The starting design is an 88-residue minibinder that lays its first and third helices against a DUF721 domain-containing protein from Terriglobus. Every structure and every effect on binding described here is a computational prediction, not a measurement.

Target sequence: MQTMRDLLRSVLGDSLSALPPVERLAAAWPVAAGSSIAVHSLVARLEGTVVTVHVADRAWLQQLRSMTPQLRGELSRIARVPLTDILFEYSHD

Starting binder: NSKEDVLEAIEDLIALLEYAKRKIRKLMDKKGSDRYEEYQEFLQSLDELLKEVKRIRRRLRNGEEPTEDIVDILKDIAKDVVAILRAA

Backbone model:
């Protein structure tokens, strides 16, 4: 049985389908990562199957890197973009 | 759709709304005055959607049970946010 969270993510995926893959990932990132993380981070680019996320708060880098397998899976599923990795880079902007 | 399930979905939707606001603000800085009024209307719309979602969250936290009408409203808000992102 589908949860409301699953329904929302499905509606998001359907609606985002008209956008380029990197823009799909950018919009899906706050849903996958949550608002605390998303306020300090942004999808910067997609190169092949590797997405780069810029992180404005250096204190989050180590934690985000440890969470990569879970975040990659969720982000790929929500945005419907195949991913093999997320790279986290510190960036002031 | 349990209350906890709906509240989790609400937090996802708030995160999306806050991202959309940040994106529109960044676009306003880049695009200049030609689309300034349009982006302000997008921000106003996103603020109203965020208020609506927070009202629903407060109702559920205060004991109201989620209904299919509430679920449908949340789905429509998600579609509206993405429509703004596509138009921006």
């Amino acid at each position: 049985m589908q949860t409301m969270r699953d329904l929302l993510r499905s509606v998001l995926g359907d609606s985002l389908s008209a956008l380029p893959p990197v823009e799909r990932l950018a919009a899906a990132w706050p849903v996958a990562a949550g608002s605390s993380i998303a306020v300090h981070s942004l999808v910067a680019r997609l190169e092949g199957t590797v997405v780069t996320v810029h992180v404005a708060d250096r204190a989050w880098l180590q934690q985000l890197r440890s969470m990569t397998p879970q975040l990659r899976g969720e982000l790929s599923r929500i945005a419907r973009v195949p991913l093999t990795d997320i790279l986290f880079e510190y960036s002031h902007d | 759709n349990s209350k906890e399930d709906v509240l989790e979905a609400i937090e996802d939707l708030i995160a999306l709304l806050e991202y959309a606001k940040r994106k529109i603000r960044k676009l306003m800085d880049k695009k200049g005055s030609d689309r300034y009024e349009e982006y302000q209307e997008f921000l106003q719309s996103l603020d109203e959607l965020l208020k609506e979602v927070k009202r629903i969250r407060r109702r559920l936290r205060n004991g109201e049970e989620p209904t299919e009408d509430i679920v449908d409203i949340l789905k429509d808000i998600a579609k509206d946010v993405v429509a703004i992102l596509r138009a921006a």

The binder's N1 and D5 hydrogen-bond to the backbone of target M4, while its A9, V71 and L74 gather around that methionine. Further along helix 1, binder D12 forms salt bridges with target R5 and R9. The binder's A15, L16 and Y19 cover a patch that includes target A26, A27 and P30, and its R22 reaches the backbone of target A38. On helix 3, binder K75, K79, V82 and R86 follow the target from V11 to L19.

Each candidate makes a mutation in the incumbent, the best binder so far, and is compared with it.

## Candidate 1: R22K

Can lysine stand in for arginine on helix 1? R22K is predicted to bind more weakly, so the starting design remains the incumbent. Binder R22 hydrogen-bonds to the backbone of target A38, whereas lysine finds no lasting contact. Both are positively charged, which suggests that arginine's reach and hydrogen-bonding geometry matter more than charge alone.

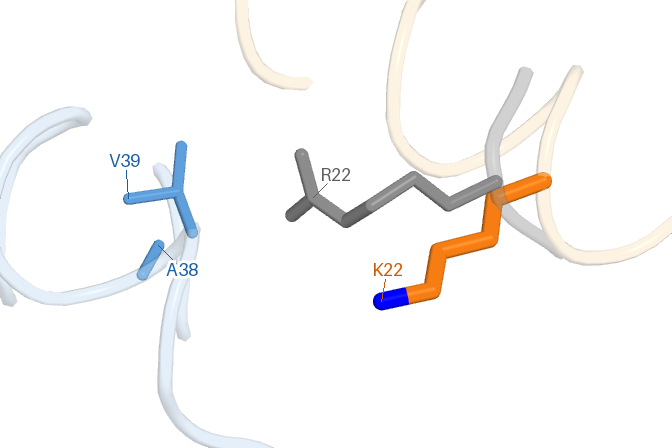
R22K is shown with the old side chain in gray, the new one in orange, and target A38 and V39 in blue. Only one of the repeated predictions is pictured each time, with dashes for its possible hydrogen bonds; a bond that most other predictions lack is treated as absent in the text.

## Candidate 2: Y19F

What happens when Y19F removes a hydroxyl from helix 1? Predicted binding is about the same, and tyrosine stays. Either ring rests against target A26, A27 and P30, so the hydroxyl appears to add little on this nonpolar patch.

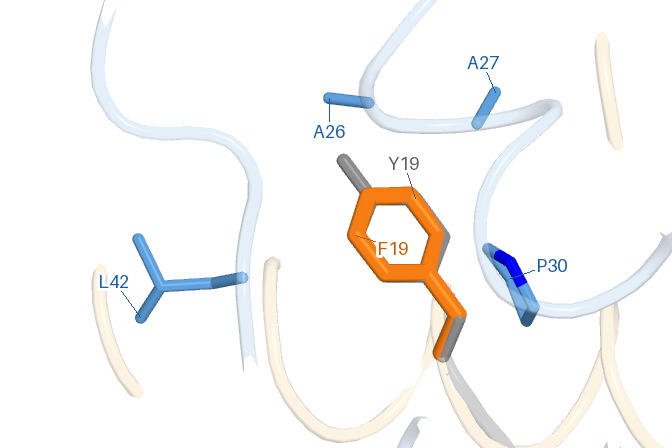
Y19F is shown beside target A26, A27, P30 and L42.

## Candidate 3: N1Q

Does a longer amide at the binder's N-terminus make a difference? N1Q leaves predicted binding essentially unchanged and is not adopted. Glutamine keeps asparagine's hydrogen bond to the backbone of target M4, adds another to the backbone of target Q2 and touches target T3. The extra bond may bring little because exposed polar groups can already bond to water.

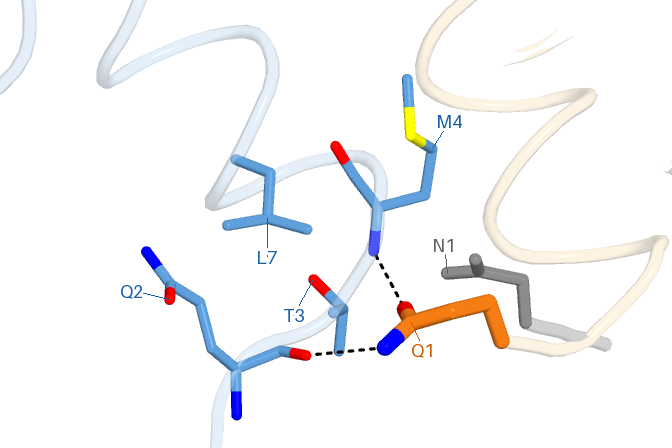
N1Q appears with target Q2, T3, M4 and L7.

## Candidate 4: R22V

How does a short, nonpolar side chain fare at binder position 22? With R22V, the design is predicted to bind more weakly, and arginine is retained. Valine's side chain cannot hydrogen-bond to the backbone of target A38 and makes no stable contact in exchange. Lysine and valine have very different chemistry, so their shared loss of this bond is a likely explanation for both results.

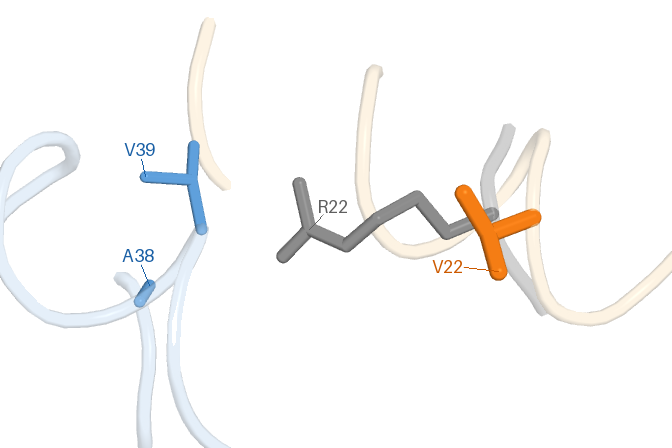
R22V is drawn with target A38 and V39.

## Candidate 5: V82W

What does V82W, a much larger side chain on helix 3, do? This candidate is predicted to bind far more weakly and is set aside. Binder V82 sits against target S15 and L16, but with tryptophan the binder cannot be placed reliably on the target. The indole may be too bulky for the space between the helices, although there are no dependable new contacts to confirm that.

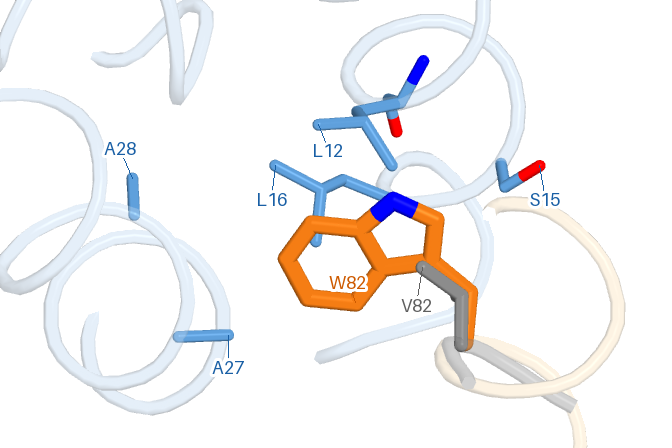
V82W is shown among target L12, S15, L16, A27 and A28.

## Candidate 6: A9I

How does the binder respond when A9I adds hydrophobic bulk to helix 1? It is predicted to bind much more weakly, so alanine stays. Isoleucine keeps alanine's contacts with target M4 and R5 and also reaches target L8. Around it, however, binder D5 loses its packing against target T3, binder D12 against target R5, and binder L74 against target M4. The larger side chain seems to act as a wedge, gaining a contact at its neighbours' expense.

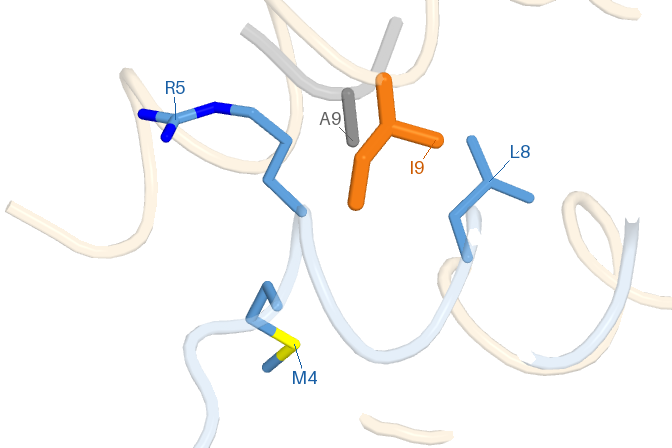
A9I appears alongside target M4, R5 and L8.

## Candidate 7: Y19W

Can tryptophan take the place of tyrosine at binder position 19? The Y19W candidate is predicted to bind far more weakly and is dropped. Tryptophan meets target A26, A27 and P30 just as tyrosine does, so the contacts do not explain the loss. Since phenylalanine is tolerated, the size or shape of the fused rings is a possible cause.

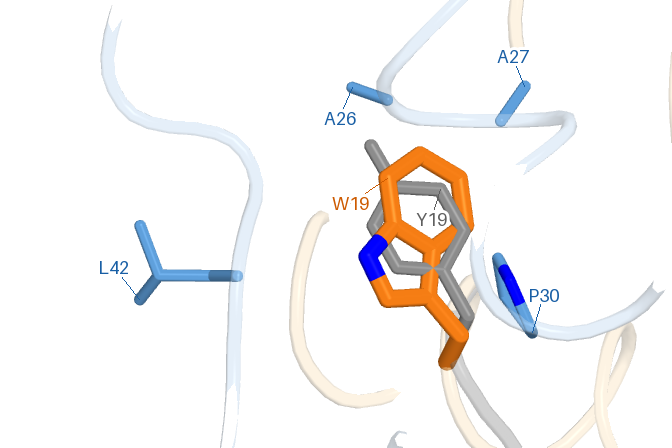
Y19W is drawn beside target A26, A27, P30 and L42.

## Candidate 8: L85F

What follows from L85F, an aromatic ring near the end of helix 3? The design is predicted to bind much more weakly, and the starting sequence is still the incumbent. Binder L85 only grazes target A27, yet phenylalanine leaves the complex without a well-defined arrangement. Crowding or disturbed packing within the binder could be responsible, but the contacts cannot say. A light contact need not mean there is room to grow.

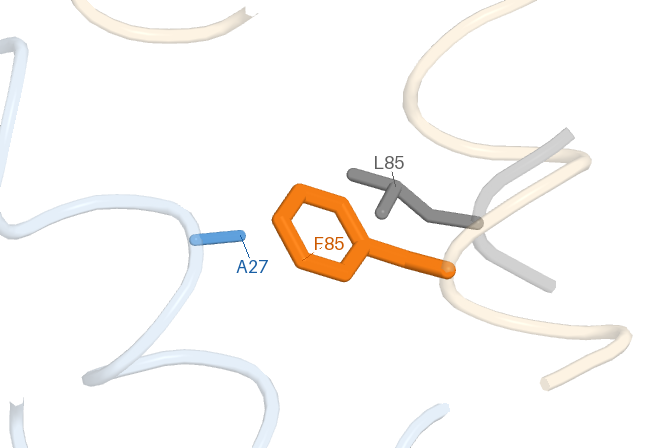
L85F is shown with target A27.

## Candidate 9: N1F

What if N1F puts an aromatic ring in the binder's N-terminal loop? This candidate is predicted to bind more tightly and becomes the incumbent. Asparagine's hydrogen bond to the backbone of target M4 gives way to packing against target T3, M4 and L7. Covering this largely nonpolar surface plausibly offers more than the polar contacts of asparagine or glutamine.

Other shifts may contribute. Binder E8 takes over from binder D12 in packing against target R5, binder L16 reaches target L12, and binder K75 meets target L7.

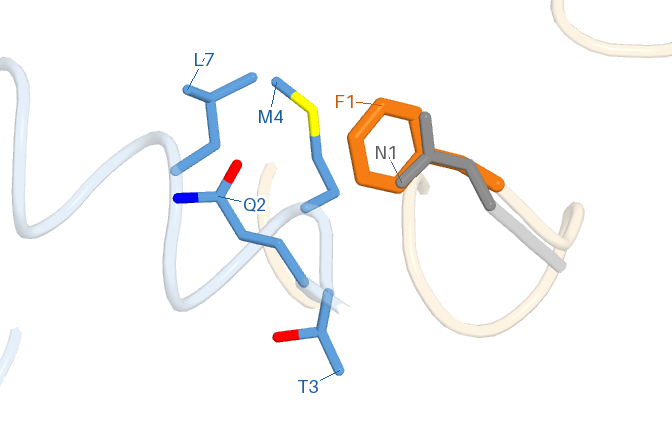
N1F is shown next to target Q2, T3, M4 and L7.

## Candidate 10: D12E

With F1 in place, what does lengthening an acidic side chain on helix 1 do? Adding D12E gives a design predicted to bind more tightly, and N1F+D12E becomes the incumbent. In the N1F design, binder D12 has a salt bridge with target R5 and touches target V31. Glutamate keeps both, packs against target R5 and bridges to target R9 as well. Binder E8 also gains a salt bridge with target R5. The extra methylene probably positions the carboxylate better between the target's arginines.

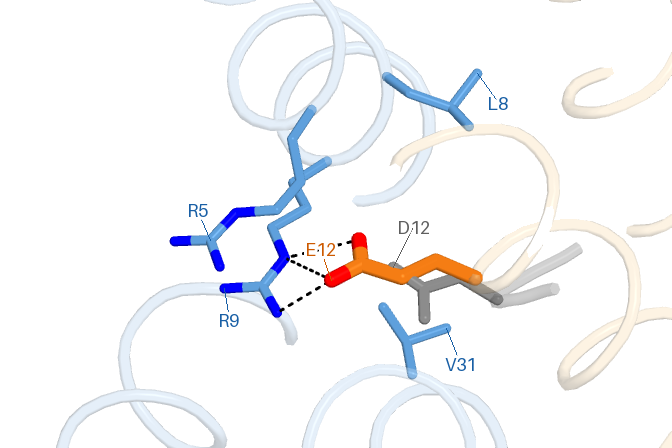
D12E appears with target R5, L8, R9 and V31.

## Candidate 11: L74I

Does it matter where the side chain branches at position 74 of helix 3? L74I is predicted to bind about as tightly as the incumbent, which keeps its leucine. Both isomers lie against target M4, suggesting that this contact needs nonpolar surface more than an exact shape.

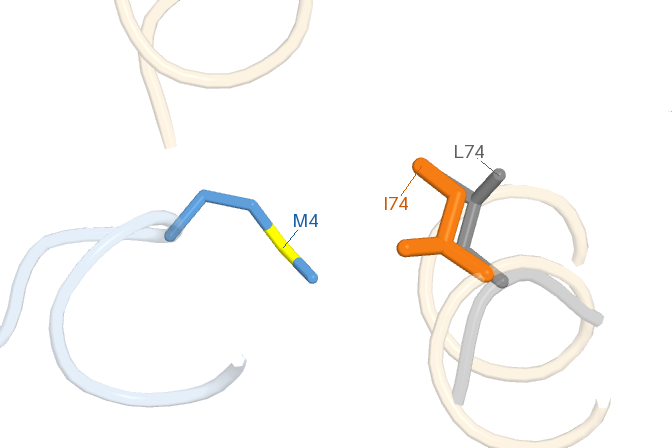
L74I is drawn next to target M4.

## Candidate 12: Y19Q

Can a flexible, polar side chain replace the ring at binder position 19? Y19Q is predicted to bind more weakly and is not carried forward. Glutamine still touches target P30, reaches target L42 and hydrogen-bonds to the backbone of target A38 and S41. It gives up the ring's contacts with target A26 and A27, however, and binder A15 loses target P30. The new hydrogen bonds apparently do not repay the lost nonpolar packing.

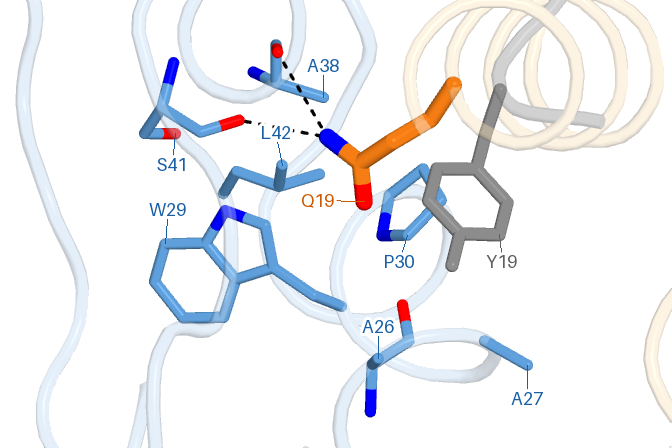
Y19Q is shown among target A26, A27, W29, P30, A38, S41 and L42.

## Candidate 13: K75R

What comes of K75R, which swaps one positive residue for another on helix 3? The candidate is predicted to bind more weakly, so lysine remains. Binder K75 lies against target L7 and V11, while arginine keeps only V11. Binder F1 also loses target L7, and binder L16 loses target L12. Lysine probably serves here through its hydrocarbon stem, in a fit that the broader guanidinium group disturbs.

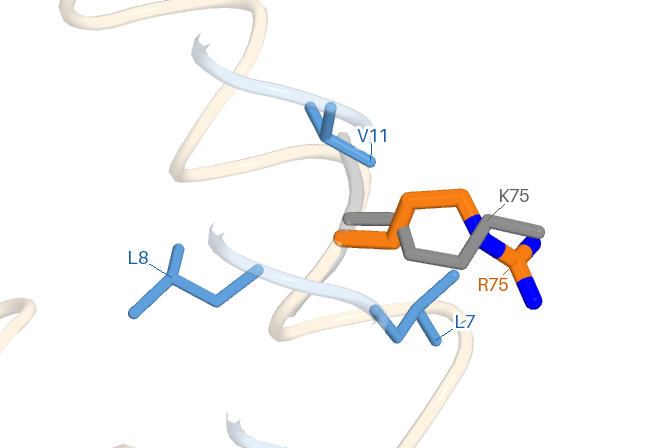
K75R appears beside target L7, L8 and V11.

## Candidate 14: D5Y

How does an aromatic ring fare near the start of helix 1? With D5Y, the design is predicted to bind far more weakly, and the incumbent stands. Binder D5 fits against target T3 and M4, but tyrosine touches only T3. Binder F1 loses target T3 and L7, and binder E8 no longer packs against target R5. The new ring may crowd this end of the interface, undoing much of the packing that came with N1F.

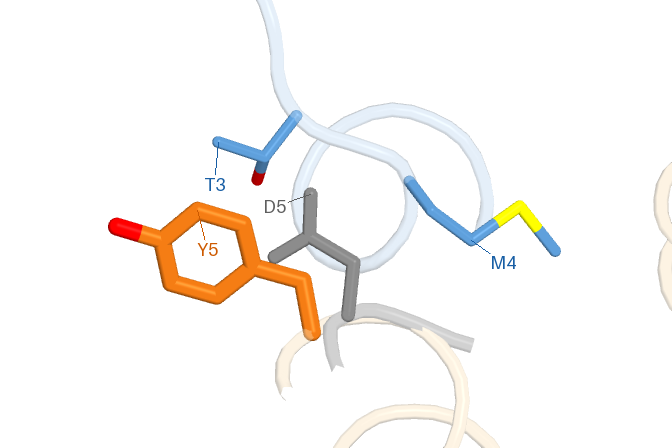
D5Y is drawn with target T3 and M4.

## Candidate 15: L74F

What happens when L74F enlarges a hydrophobic side chain on helix 3? Predicted binding hardly changes, and leucine is kept. Phenylalanine preserves the contact with target M4, although binder V6 loses its own contact with that methionine. Together with L74I, this suggests that position 74 accepts several nonpolar shapes.

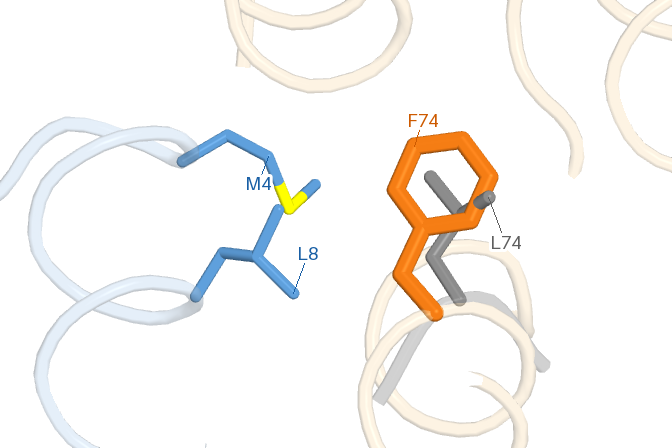
L74F is shown alongside target M4 and L8.

## Candidate 16: L16I

Is isoleucine interchangeable with leucine at position 16 of the binder's first helix? L16I comes out about level in predicted binding and is not taken up. Leucine touches target L12 and A27, whereas isoleucine touches only A27, and the salt bridge from binder E8 to target R5 disappears. Those contacts may contribute little, or their loss may be offset in ways the contacts do not reveal.

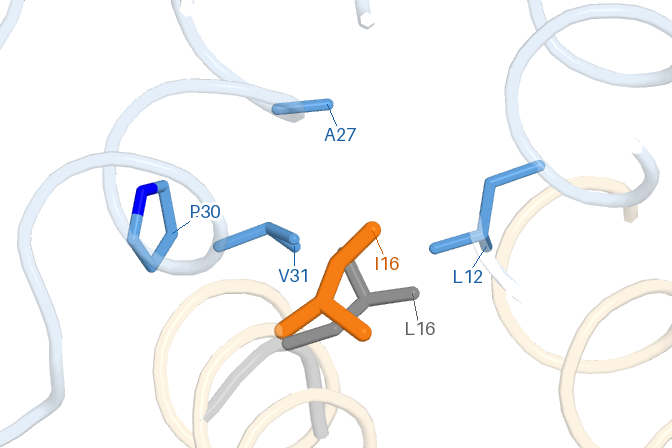
Binder L16I appears with target L12, A27, P30 and V31.

## Candidate 17: E12V

What if E12V replaces the acid at binder position 12 with a small hydrophobic residue? The design is predicted to bind much more weakly, so glutamate stays. The salt bridges to target R5 and R9 vanish, and the binder settles in a different position, with valine against target L12, A27 and V31. The charge pairing therefore seems to help set where the binder sits, a job the new nonpolar contacts do not take over.

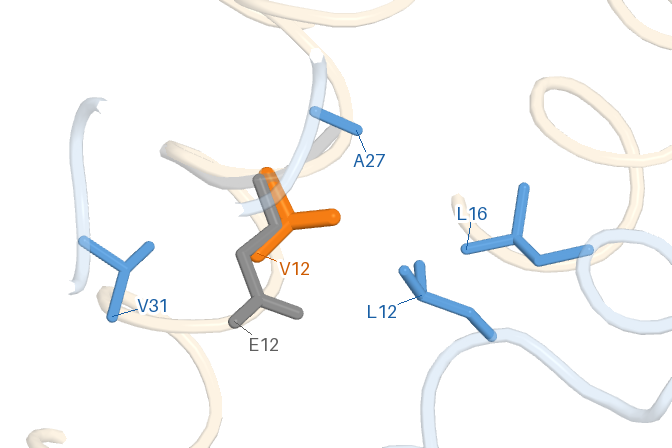
E12V is shown with the old binder laid onto the new pose, beside target L12, L16, A27 and V31.

## The resulting design

The best design overall is N1F+D12E. It is predicted to bind far more tightly than the starting design, and its interface is modelled with confidence.

Final binder: FSKEDVLEAIEELIALLEYAKRKIRKLMDKKGSDRYEEYQEFLQSLDELLKEVKRIRRRLRNGEEPTEDIVDILKDIAKDVVAILRAA

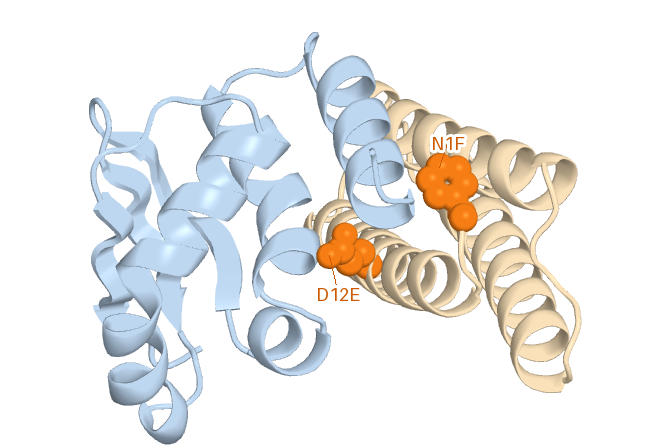
The whole final complex is shown with the target in pale blue, the binder in pale orange, and the side chains changed by N1F+D12E as orange spheres.

## What this target wants from a binder

The predictions favor nonpolar cover near the target's N-terminus and a well-placed negative charge beside it. At binder position 1, phenylalanine covers target T3, M4 and L7 and does better than either amide. At position 12, glutamate pairs with target R5 and R9; aspartate does less well, and valine far less.

Further along helix 1, the predictions favor a single aromatic ring at position 19, tyrosine or phenylalanine, over target A26, A27 and P30, and arginine at position 22 to reach the backbone of target A38. On helix 3, they favor lysine at position 75 along target L7 and V11, and a compact valine at position 82 against target S15 and L16. There is more freedom at binder position 74, where leucine, isoleucine and phenylalanine all suit target M4, and at binder position 16, which takes leucine or isoleucine.

The main thing to avoid is added bulk where the fit appears to be close already: D5Y, A9I, Y19W, V82W and L85F are each predicted to bind far more weakly. Keeping the charge does not make a swap safe, as R22K and K75R show, and the predictions do not favor trading the ring at position 19 for glutamine's hydrogen bonds.